Editing a minibinder against a Lon protease N-terminal domain

The surface covered by this binder lay across several strands and their neighbouring loops in the N-terminal domain of Lon protease 4 from Sorangium cellulosum. It offered small nonpolar side chains, exposed backbone and scattered charges. All structures and outcomes described here were computed, and none came from measurement.

Target sequence: FPLLPLRTGVLFPGTVLTLPVGRPRSVALLNAVHAGDVIGVIAQRDPKREDPRREDLHDIGTFARVVDISRVSNGYRLVIEGLDRFALSALVETEPTWRAEGTLAPEFLGDAEEARLLAASLRERAREVGPKTGTNLAEIAATSRAEPGVFADQVAGALGLPTEKEMEVLSELRVVPRLQRVAGLLAEAS

Starting minibinder, 83 residues: MLKIVIIEPSRDPDFEERLKEKLPDYEIKVYELSEEDFDEKLRKILSLPGPIYIIALGGEDLEERIKKTPRSPGIKVKVYPWQ

Predicted starting complex, target first:
């Protein structure tokens, strides 16, 4: 599948991200991409790496639906919506673009009742904190019907975290620990 | 109403309208980074009454310029470099 490496930022399932795209290989990828298409998105380990190799990429990425793509003076403005997580297996180098091989990364619900209770607690905290921010945190708390794992992702995406902390959330495939981590991050952001 | 302000490096007159149509749950305002008086505009944007989430797109020095500028309480900023 087509792969877009990110210097900074993480796309979470069930969230929307707007990005400026200007590196030559990234621009070449988007020349063949249209709204409605699906691409893989993955964070780099070092934001300064211009041509990341497999070792320069994290192990977990997110499949993305392209919501909007428009040409700007230095490349593209890209709007993407997060779908499922994937585990990156290999880069298939094709000039001029990155293509990847990988598999869906299943999440592990564990104790379903504990996950539901933690998600309810997180929702209550997000509802309390959200009106004090300019983010969509209050709307997420009020309207999201996501399962506990994706709900944790939606909250994390609204916090404006550094990429390293976002990757700690994205890489946690176990739903209960993910919810606990996001609850801690929400408390720190308040 | 969600308040998302986007600062971008170049002008696309239709982008704000297309984004609003595709993301109706968001209150979206787009500002241009490329204008000569951008530093003054940045100060005005960062002095807006919160709560506001600002997404800043592009520019190697944009993150540093934003860190140097005072901002109102309740304004959060995330900067994305060129990908």
């Amino acid at each position: 599948f087509p792969l877009l490496p990110l210097r900074t930022g993480v796309l979470f399932p069930g969230t929307v991200l707007t990005l400026p795209v200007g590196r030559p290989r990234s621009v070449a990828l988007l020349n063949a991409v249209h709204a409605g298409d699906v691409i893989g998105v993955i964070a780099q380990r070092d934001p300064k790496r211009e041509d990341p190799r497999r070792e320069d990429l994290h192990d977990i990425g997110t499949f993305a639906r392209v919501v909007d793509i428009s040409r700007v003076s230095n490349g593209y403005r890209l709007v993407i919506e997060g779908l499922d997580r994937f585990a990156l297996s290999a880069l298939v180098e094709t000039e001029p673009t990155w293509r990847a091989e990988g598999t869906l990364a299943p999440e592990f619900l564990g104790d379903a009742e504990e996950a539901r209770l933690l998600a309810a607690s997180l929702r209550e905290r997000a509802r309390e904190v959200g009106p004090k921010t300019g983010t969509n945190l209050a709307e997420i708390a009020a309207t999201s019907r996501a399962e506990p794992g994706v709900f944790a992702d939606q909250v994390a995406g609204a916090l404006g975290l550094p990429t390293e902390k976002e990757m700690e959330v994205l890489s946690e495939l176990r739903v209960v620990p993910r919810l606990q981590r996001v609850a801690g991050l929400l408390a720190e952001a308040s | 109403m969600l308040k998302i302000v986007i600062i971008e490096p170049s002008r696309d007159p239709d982008f704000e309208e297309r984004l609003k149509e595709k993301l109706p749950d968001y209150e979206i305002k787009v500002y241009e980074l490329s204008e000569e008086d951008f530093d003054e505009k940045l100060r005005k944007i960062l002095s807006l009454p919160g709560p506001i989430y600002i997404i800043a797109l592009g520019g190697e020095d944009l993150e540093e310029r934003i860190k140097k500028t005072p901002r109102s309480p309740g304004i959060k900023v995330k900067v994305y470099p060129w990908q």

Each candidate carried one edit to the current lead, the best design up to that point.

My read on F15V was that it probably made no real difference to predicted affinity. Phe15, in the binder's first helix, rested against the target's Arg77, and the smaller valine kept that contact. The starting design remained the current lead.

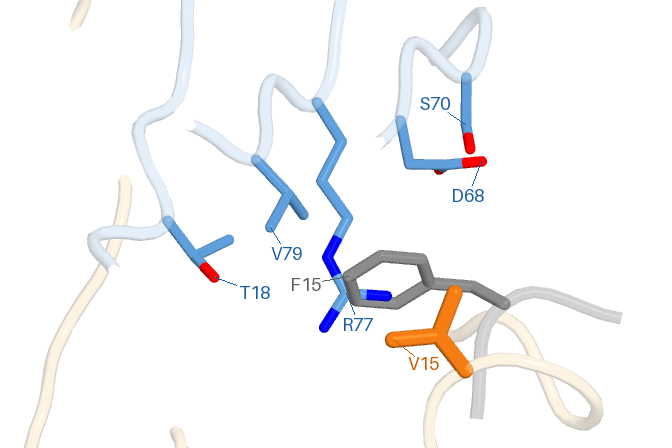
F15V near target Arg77 and Val79, with the old side chain gray, the new one orange and target residues blue. Throughout, dashed lines are the polar contacts of just the one model drawn; the discussion ignores those that don't recur across predictions.

Candidate K78Y behaved as a severely compromised binder in the prediction. Lys78, on the binder's fourth strand, had touched target Gly160, hydrogen-bonded to the Leu161 backbone and formed a salt bridge with Glu166. With tyrosine, the binder could not be placed reliably. Losing the positive charge was a plausible cause, and lysine stayed.

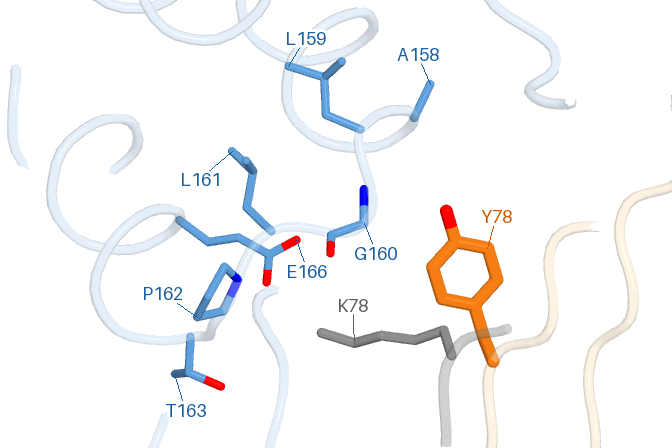
K78Y with target Gly160, Leu161 and Glu166.

Assessed for binding to the target, Q83Y was predicted to hold far less strongly than the current lead. The binder's terminal Gln83 had nestled among target Leu6, Leu19, Pro20 and Val21, hydrogen-bonding to the backbone of Arg7 and Thr8 while its own backbone bonded to Pro20, Gly22 and Arg23. Tyrosine, perhaps too bulky for this niche, gave no trustworthy arrangement and was dropped.

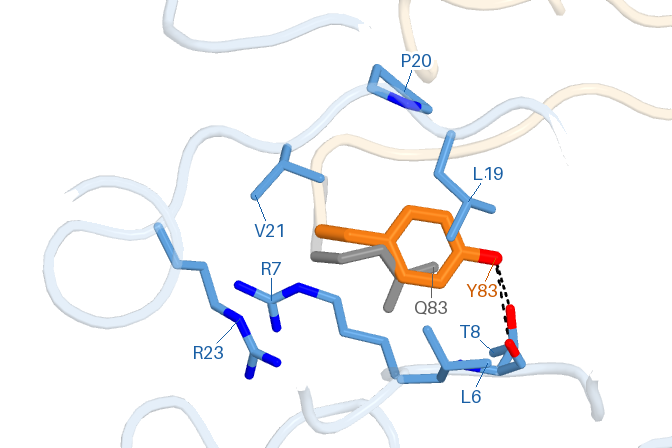
Q83Y with target Leu6, Arg7, Thr8 and Pro20.

I read D12S as probably leaving predicted affinity unchanged. Asp12, in a binder loop, had a hydrogen bond to target Ser70 and a salt bridge to Arg77. Serine replaced these with a hydrogen bond to Arg77, apparently an even trade. The edit was not adopted.

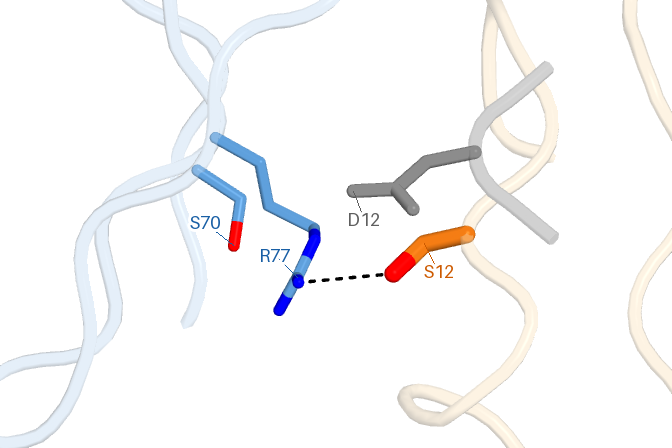
D12S with target Ser70 and Arg77.

Candidate I52M behaved as an improved binder in the model and became the current lead. On the binder's third strand, both isoleucine and methionine only grazed target Thr133 and Gly134, so local contacts did not explain the gain. Elsewhere, binder Ile6 reached target Arg77 and binder Glu8 reached target Val72 and Ser73, while binder Asp12 lost its salt bridge.

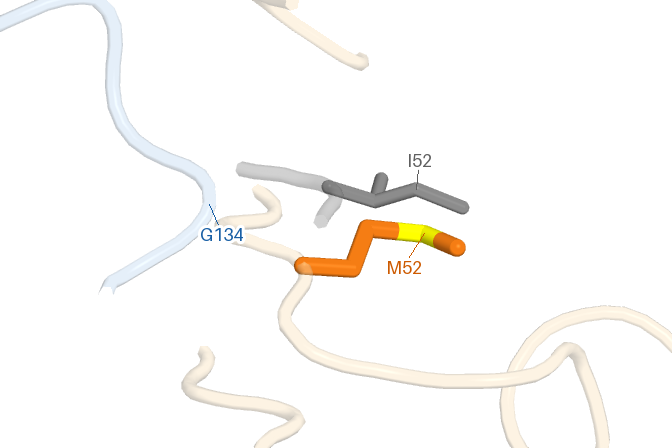
I52M with target Gly134.

With L57I, predicted binding was weaker than the current lead's. Both side chains lay against target Thr18 and Pro20 from the binder's third strand. Isoleucine branches closer to the backbone and may have fitted less comfortably; binder Ser10 also lost a hydrogen bond to the target's Ser73 backbone. Leucine was retained.

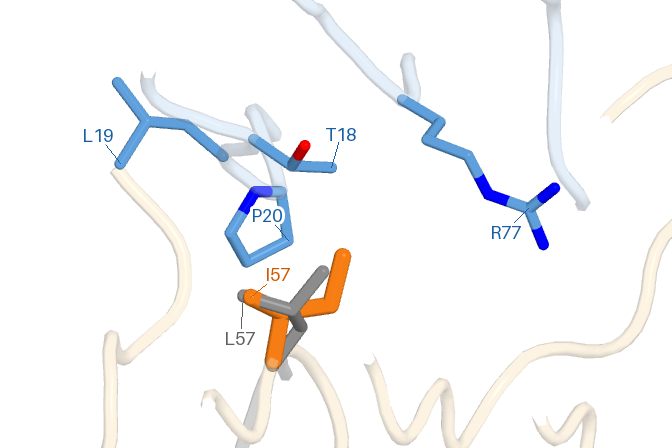
L57I with target Thr18, Leu19 and Pro20.

My read on F38L was a probable gain in predicted affinity, and it was carried forward. Neither residue, in the binder's second helix, made lasting contact with the target, which suggested an indirect effect. The binder's Met1 and Leu2 gained contacts with target Glu139, and Leu2 also with Asn136, while the recently gained contacts of binder Ile6 and Glu8 disappeared.

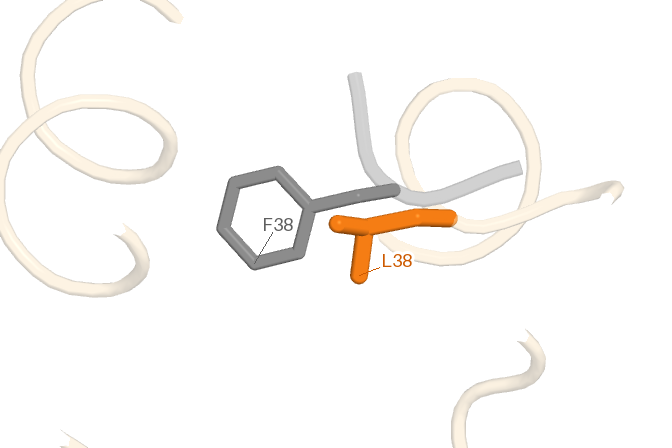
F38L, with no target residue near enough to draw.

Candidate W82K was modelled as a compromised binder and was set aside. Trp82, in the binder's tail, had spread over target Pro20, Val21, Gly22, Val72 and Asn74, with a backbone hydrogen bond to Arg7. Lysine kept only Pro20 and Gly22. Its narrow, charged chain presumably could not cover the patch as the broad ring had.

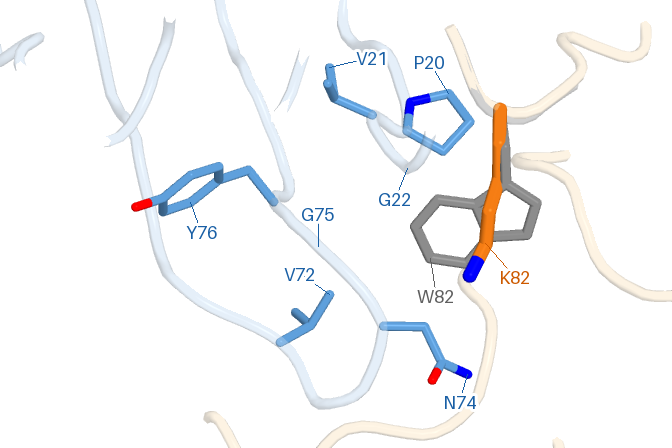
W82K with target Pro20, Gly22, Val72 and Asn74.

The K76N candidate was predicted to bind much less strongly than the current lead. Lys76, on the binder's fourth strand, had hydrogen-bonded to the backbone of target Leu159; the shorter asparagine bonded to that of Thr133 instead. Binder Met1, Lys3 and Ile6 also lost contacts, hinting at a wider disturbance. Lysine stayed.

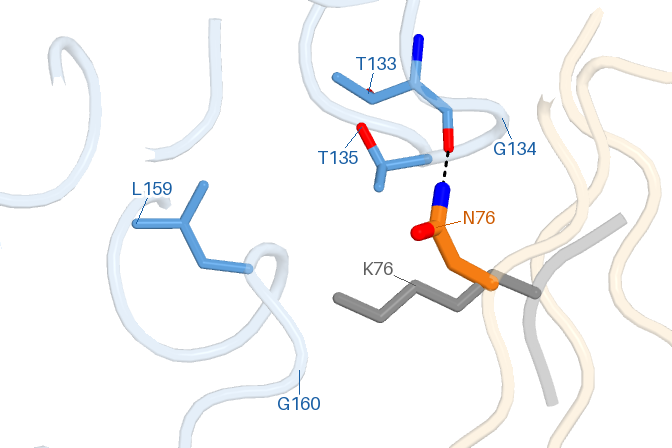
K76N with target Thr133 and Leu159.

I read M52I, which undid the earlier edit, as probably a large loss in predicted affinity. Methionine had only brushed target Thr133 and Gly134, and isoleucine made no consistent contact. Binder Met1 and Leu2 lost contacts, while binder Tyr26 and Glu60 gained others. Methionine was kept, and may have mattered through how the whole binder sat.

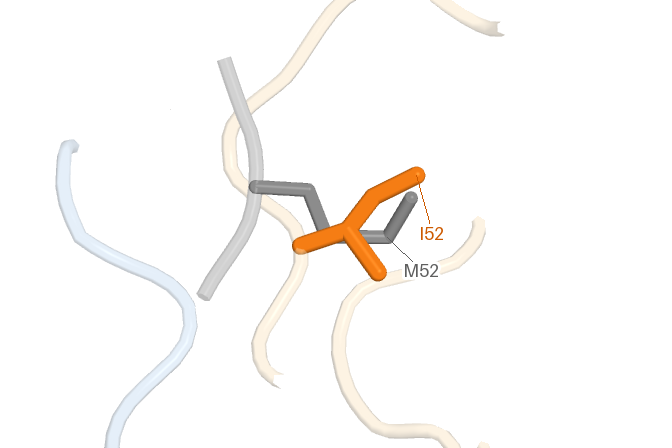
M52I, with the old binder laid onto the new pose and no target residue near enough to draw.

Candidate F15Y behaved as a poorer binder in the prediction and was not kept. By then binder Phe15 touched target Arg77 and Val79. Tyrosine held Arg77 and added a hydrogen bond to Thr18, but lost Val79. Since valine had been tolerated in the starting design, this position seemed to prefer a nonpolar side chain to an extra hydrogen bond.

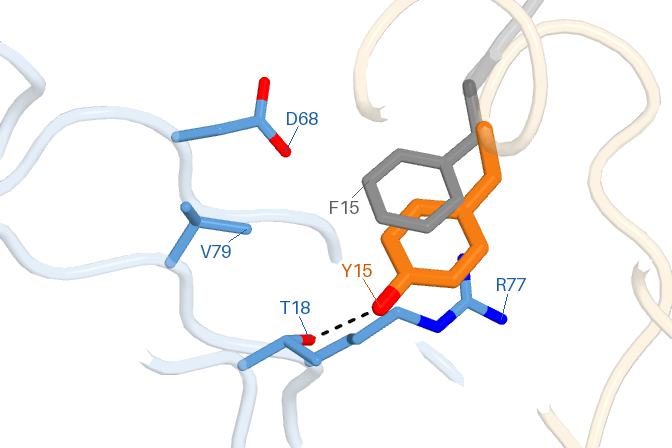
F15Y with target Thr18, Arg77 and Val79.

For Y53H, computed binding fell below that of the current lead. On the binder's third strand, histidine preserved the backbone hydrogen bond with target Gly134 and the contact with Thr135, but no longer touched Gly160. The smaller ring probably could not span both target loops, and tyrosine remained.

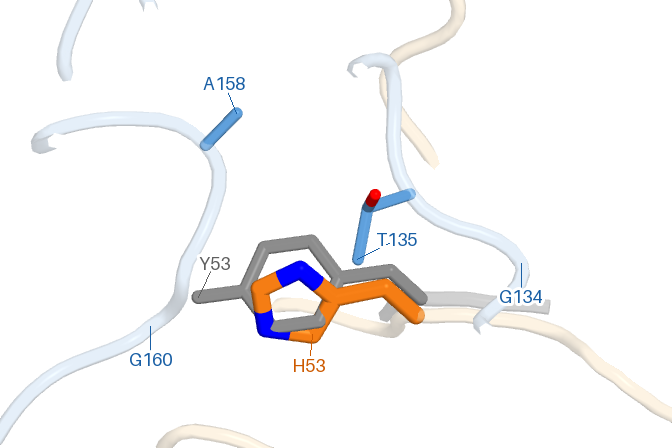
Y53H with target Gly134, Thr135 and Gly160.

My read on P51A was a probable steep loss in predicted affinity. Pro51, in a binder loop, had sat against target Lys132, Thr133 and Gly134, whereas alanine merely skimmed Gly134, Thr135 and Asn136. Proline, which was retained, may have supplied both a contact surface and a stiffer loop.

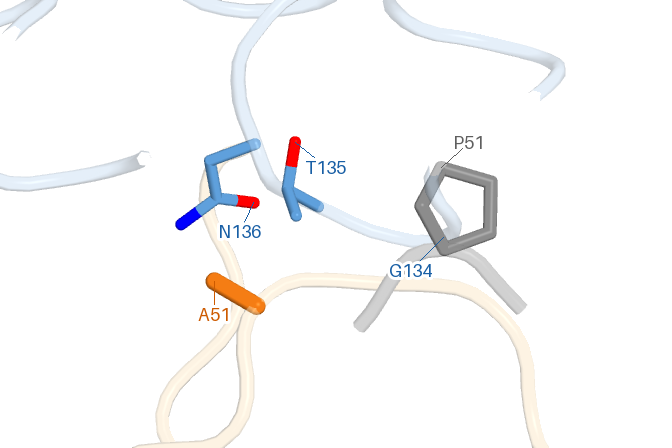
P51A with target Gly134, Thr135 and Asn136, the old binder laid onto the new pose.

Candidate R18W came out as a compromised binder in the model. Arg18, in the binder's first helix, had formed a salt bridge with target Asp68, although it lay near the like charge of Arg77. Tryptophan gave up both and leaned on Val79. Relieving the repulsion apparently did not repay the lost pairing, so arginine stayed.

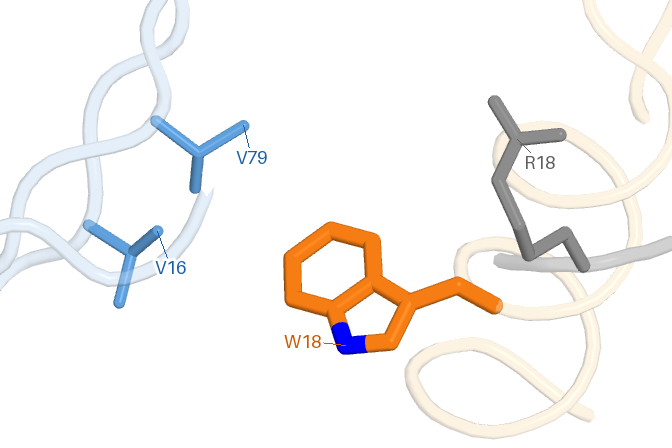
R18W with target Val16 and Val79, the old binder laid onto the new pose.

The L57D candidate was expected to bind far more weakly than the current lead and was discarded. Binder Leu57 had by then been contacting target Thr18, Leu19, Pro20 and Arg77, while aspartate scarcely reached Pro20. A short, charged group is costly to bury, which probably outweighed any attraction to the nearby arginine.

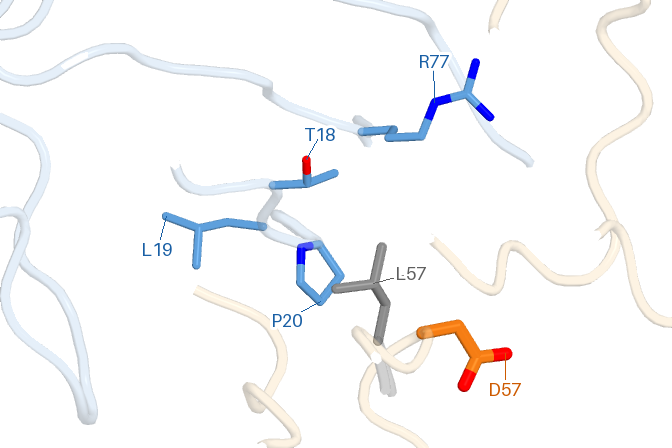
L57D with target Thr18, Leu19, Pro20 and Arg77.

I read L2R as probably making no real difference to predicted affinity. Leu2, on the binder's first strand, had rested on target Asn136 and Glu139; arginine rested on Glu139 and Ile140. Its long, flexible chain seemed an adequate substitute, but the current lead was unchanged.

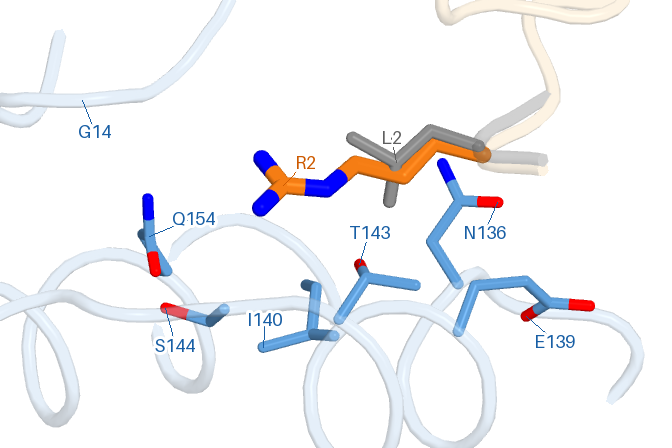
L2R with target Asn136, Glu139 and Ile140.

Candidate L2F behaved as a weaker binder in the prediction and was dropped. Phenylalanine kept target Asn136 but exchanged Glu139 for Pro131. Both leucine and arginine had reached Glu139, so the rigid ring may have been the wrong shape to follow that surface.

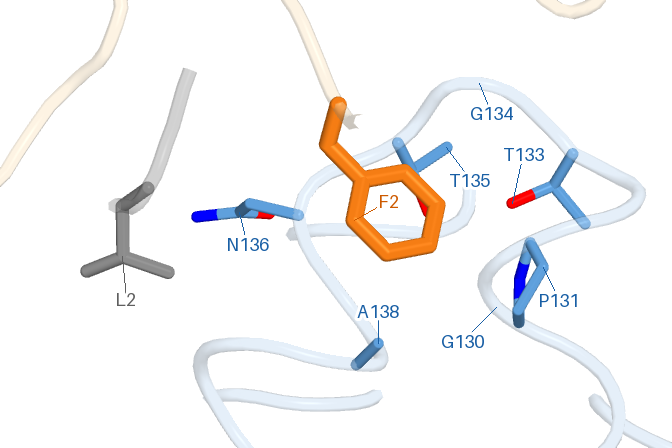
L2F with target Pro131 and Asn136, the old binder laid onto the new pose.

Assessed for binding, E8S was predicted to hold the target more strongly than the current lead, and it was adopted. Glu8, on the binder's first strand, had formed a salt bridge with target Arg77, and serine made a hydrogen bond to it instead. Binder Asp12 paired with Arg77 in the resulting complex, so a small neutral partner may have sufficed while being cheaper to strip of water.

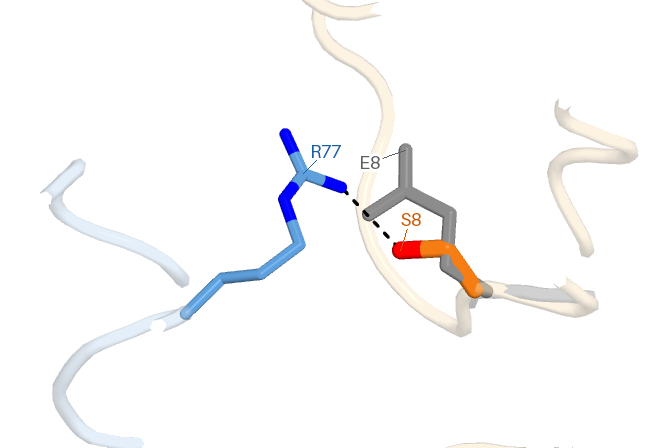
E8S with target Arg77.

The best design overall combined I52M, F38L and E8S. It was predicted to bind far better than the start, with a confidently modelled interface.

Final sequence: MLKIVIISPSRDPDFEERLKEKLPDYEIKVYELSEEDLDEKLRKILSLPGPMYIIALGGEDLEERIKKTPRSPGIKVKVYPWQ

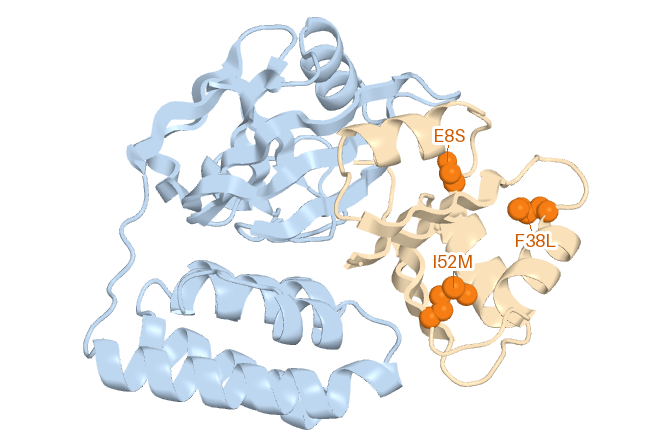
The final complex, with the target pale blue, the binder pale orange and side chains that differ from the start as orange spheres.

The predictions favored a binder that kept Gln83 against the backbone of target Arg7 and Thr8, the broad ring of Trp82 over the target's Pro20 patch, and nonpolar Leu57 on the strand around target Thr18. They also favored binder Pro51 and Tyr53 along the target's Gly134 loop. Long, positive side chains suited binder positions 76, 78 and 18, which faced the target's Leu159 backbone, Glu166 and Asp68, respectively.

Elsewhere on the binder, the predictions preferred a nonpolar residue at 15, a non-aromatic chain at 2 and a small hydrogen-bonding residue at 8, and they accepted aspartate or serine at 12. Binder Met52 and Leu38 were favored despite little or no target contact. The changes they argued against were aromatic replacements at 2, 18, 78 and 83, a hydroxyl on the ring at 15, charge at 57 or 82, isoleucine at 52 or 57, and smaller side chains at 51, 53 and 76.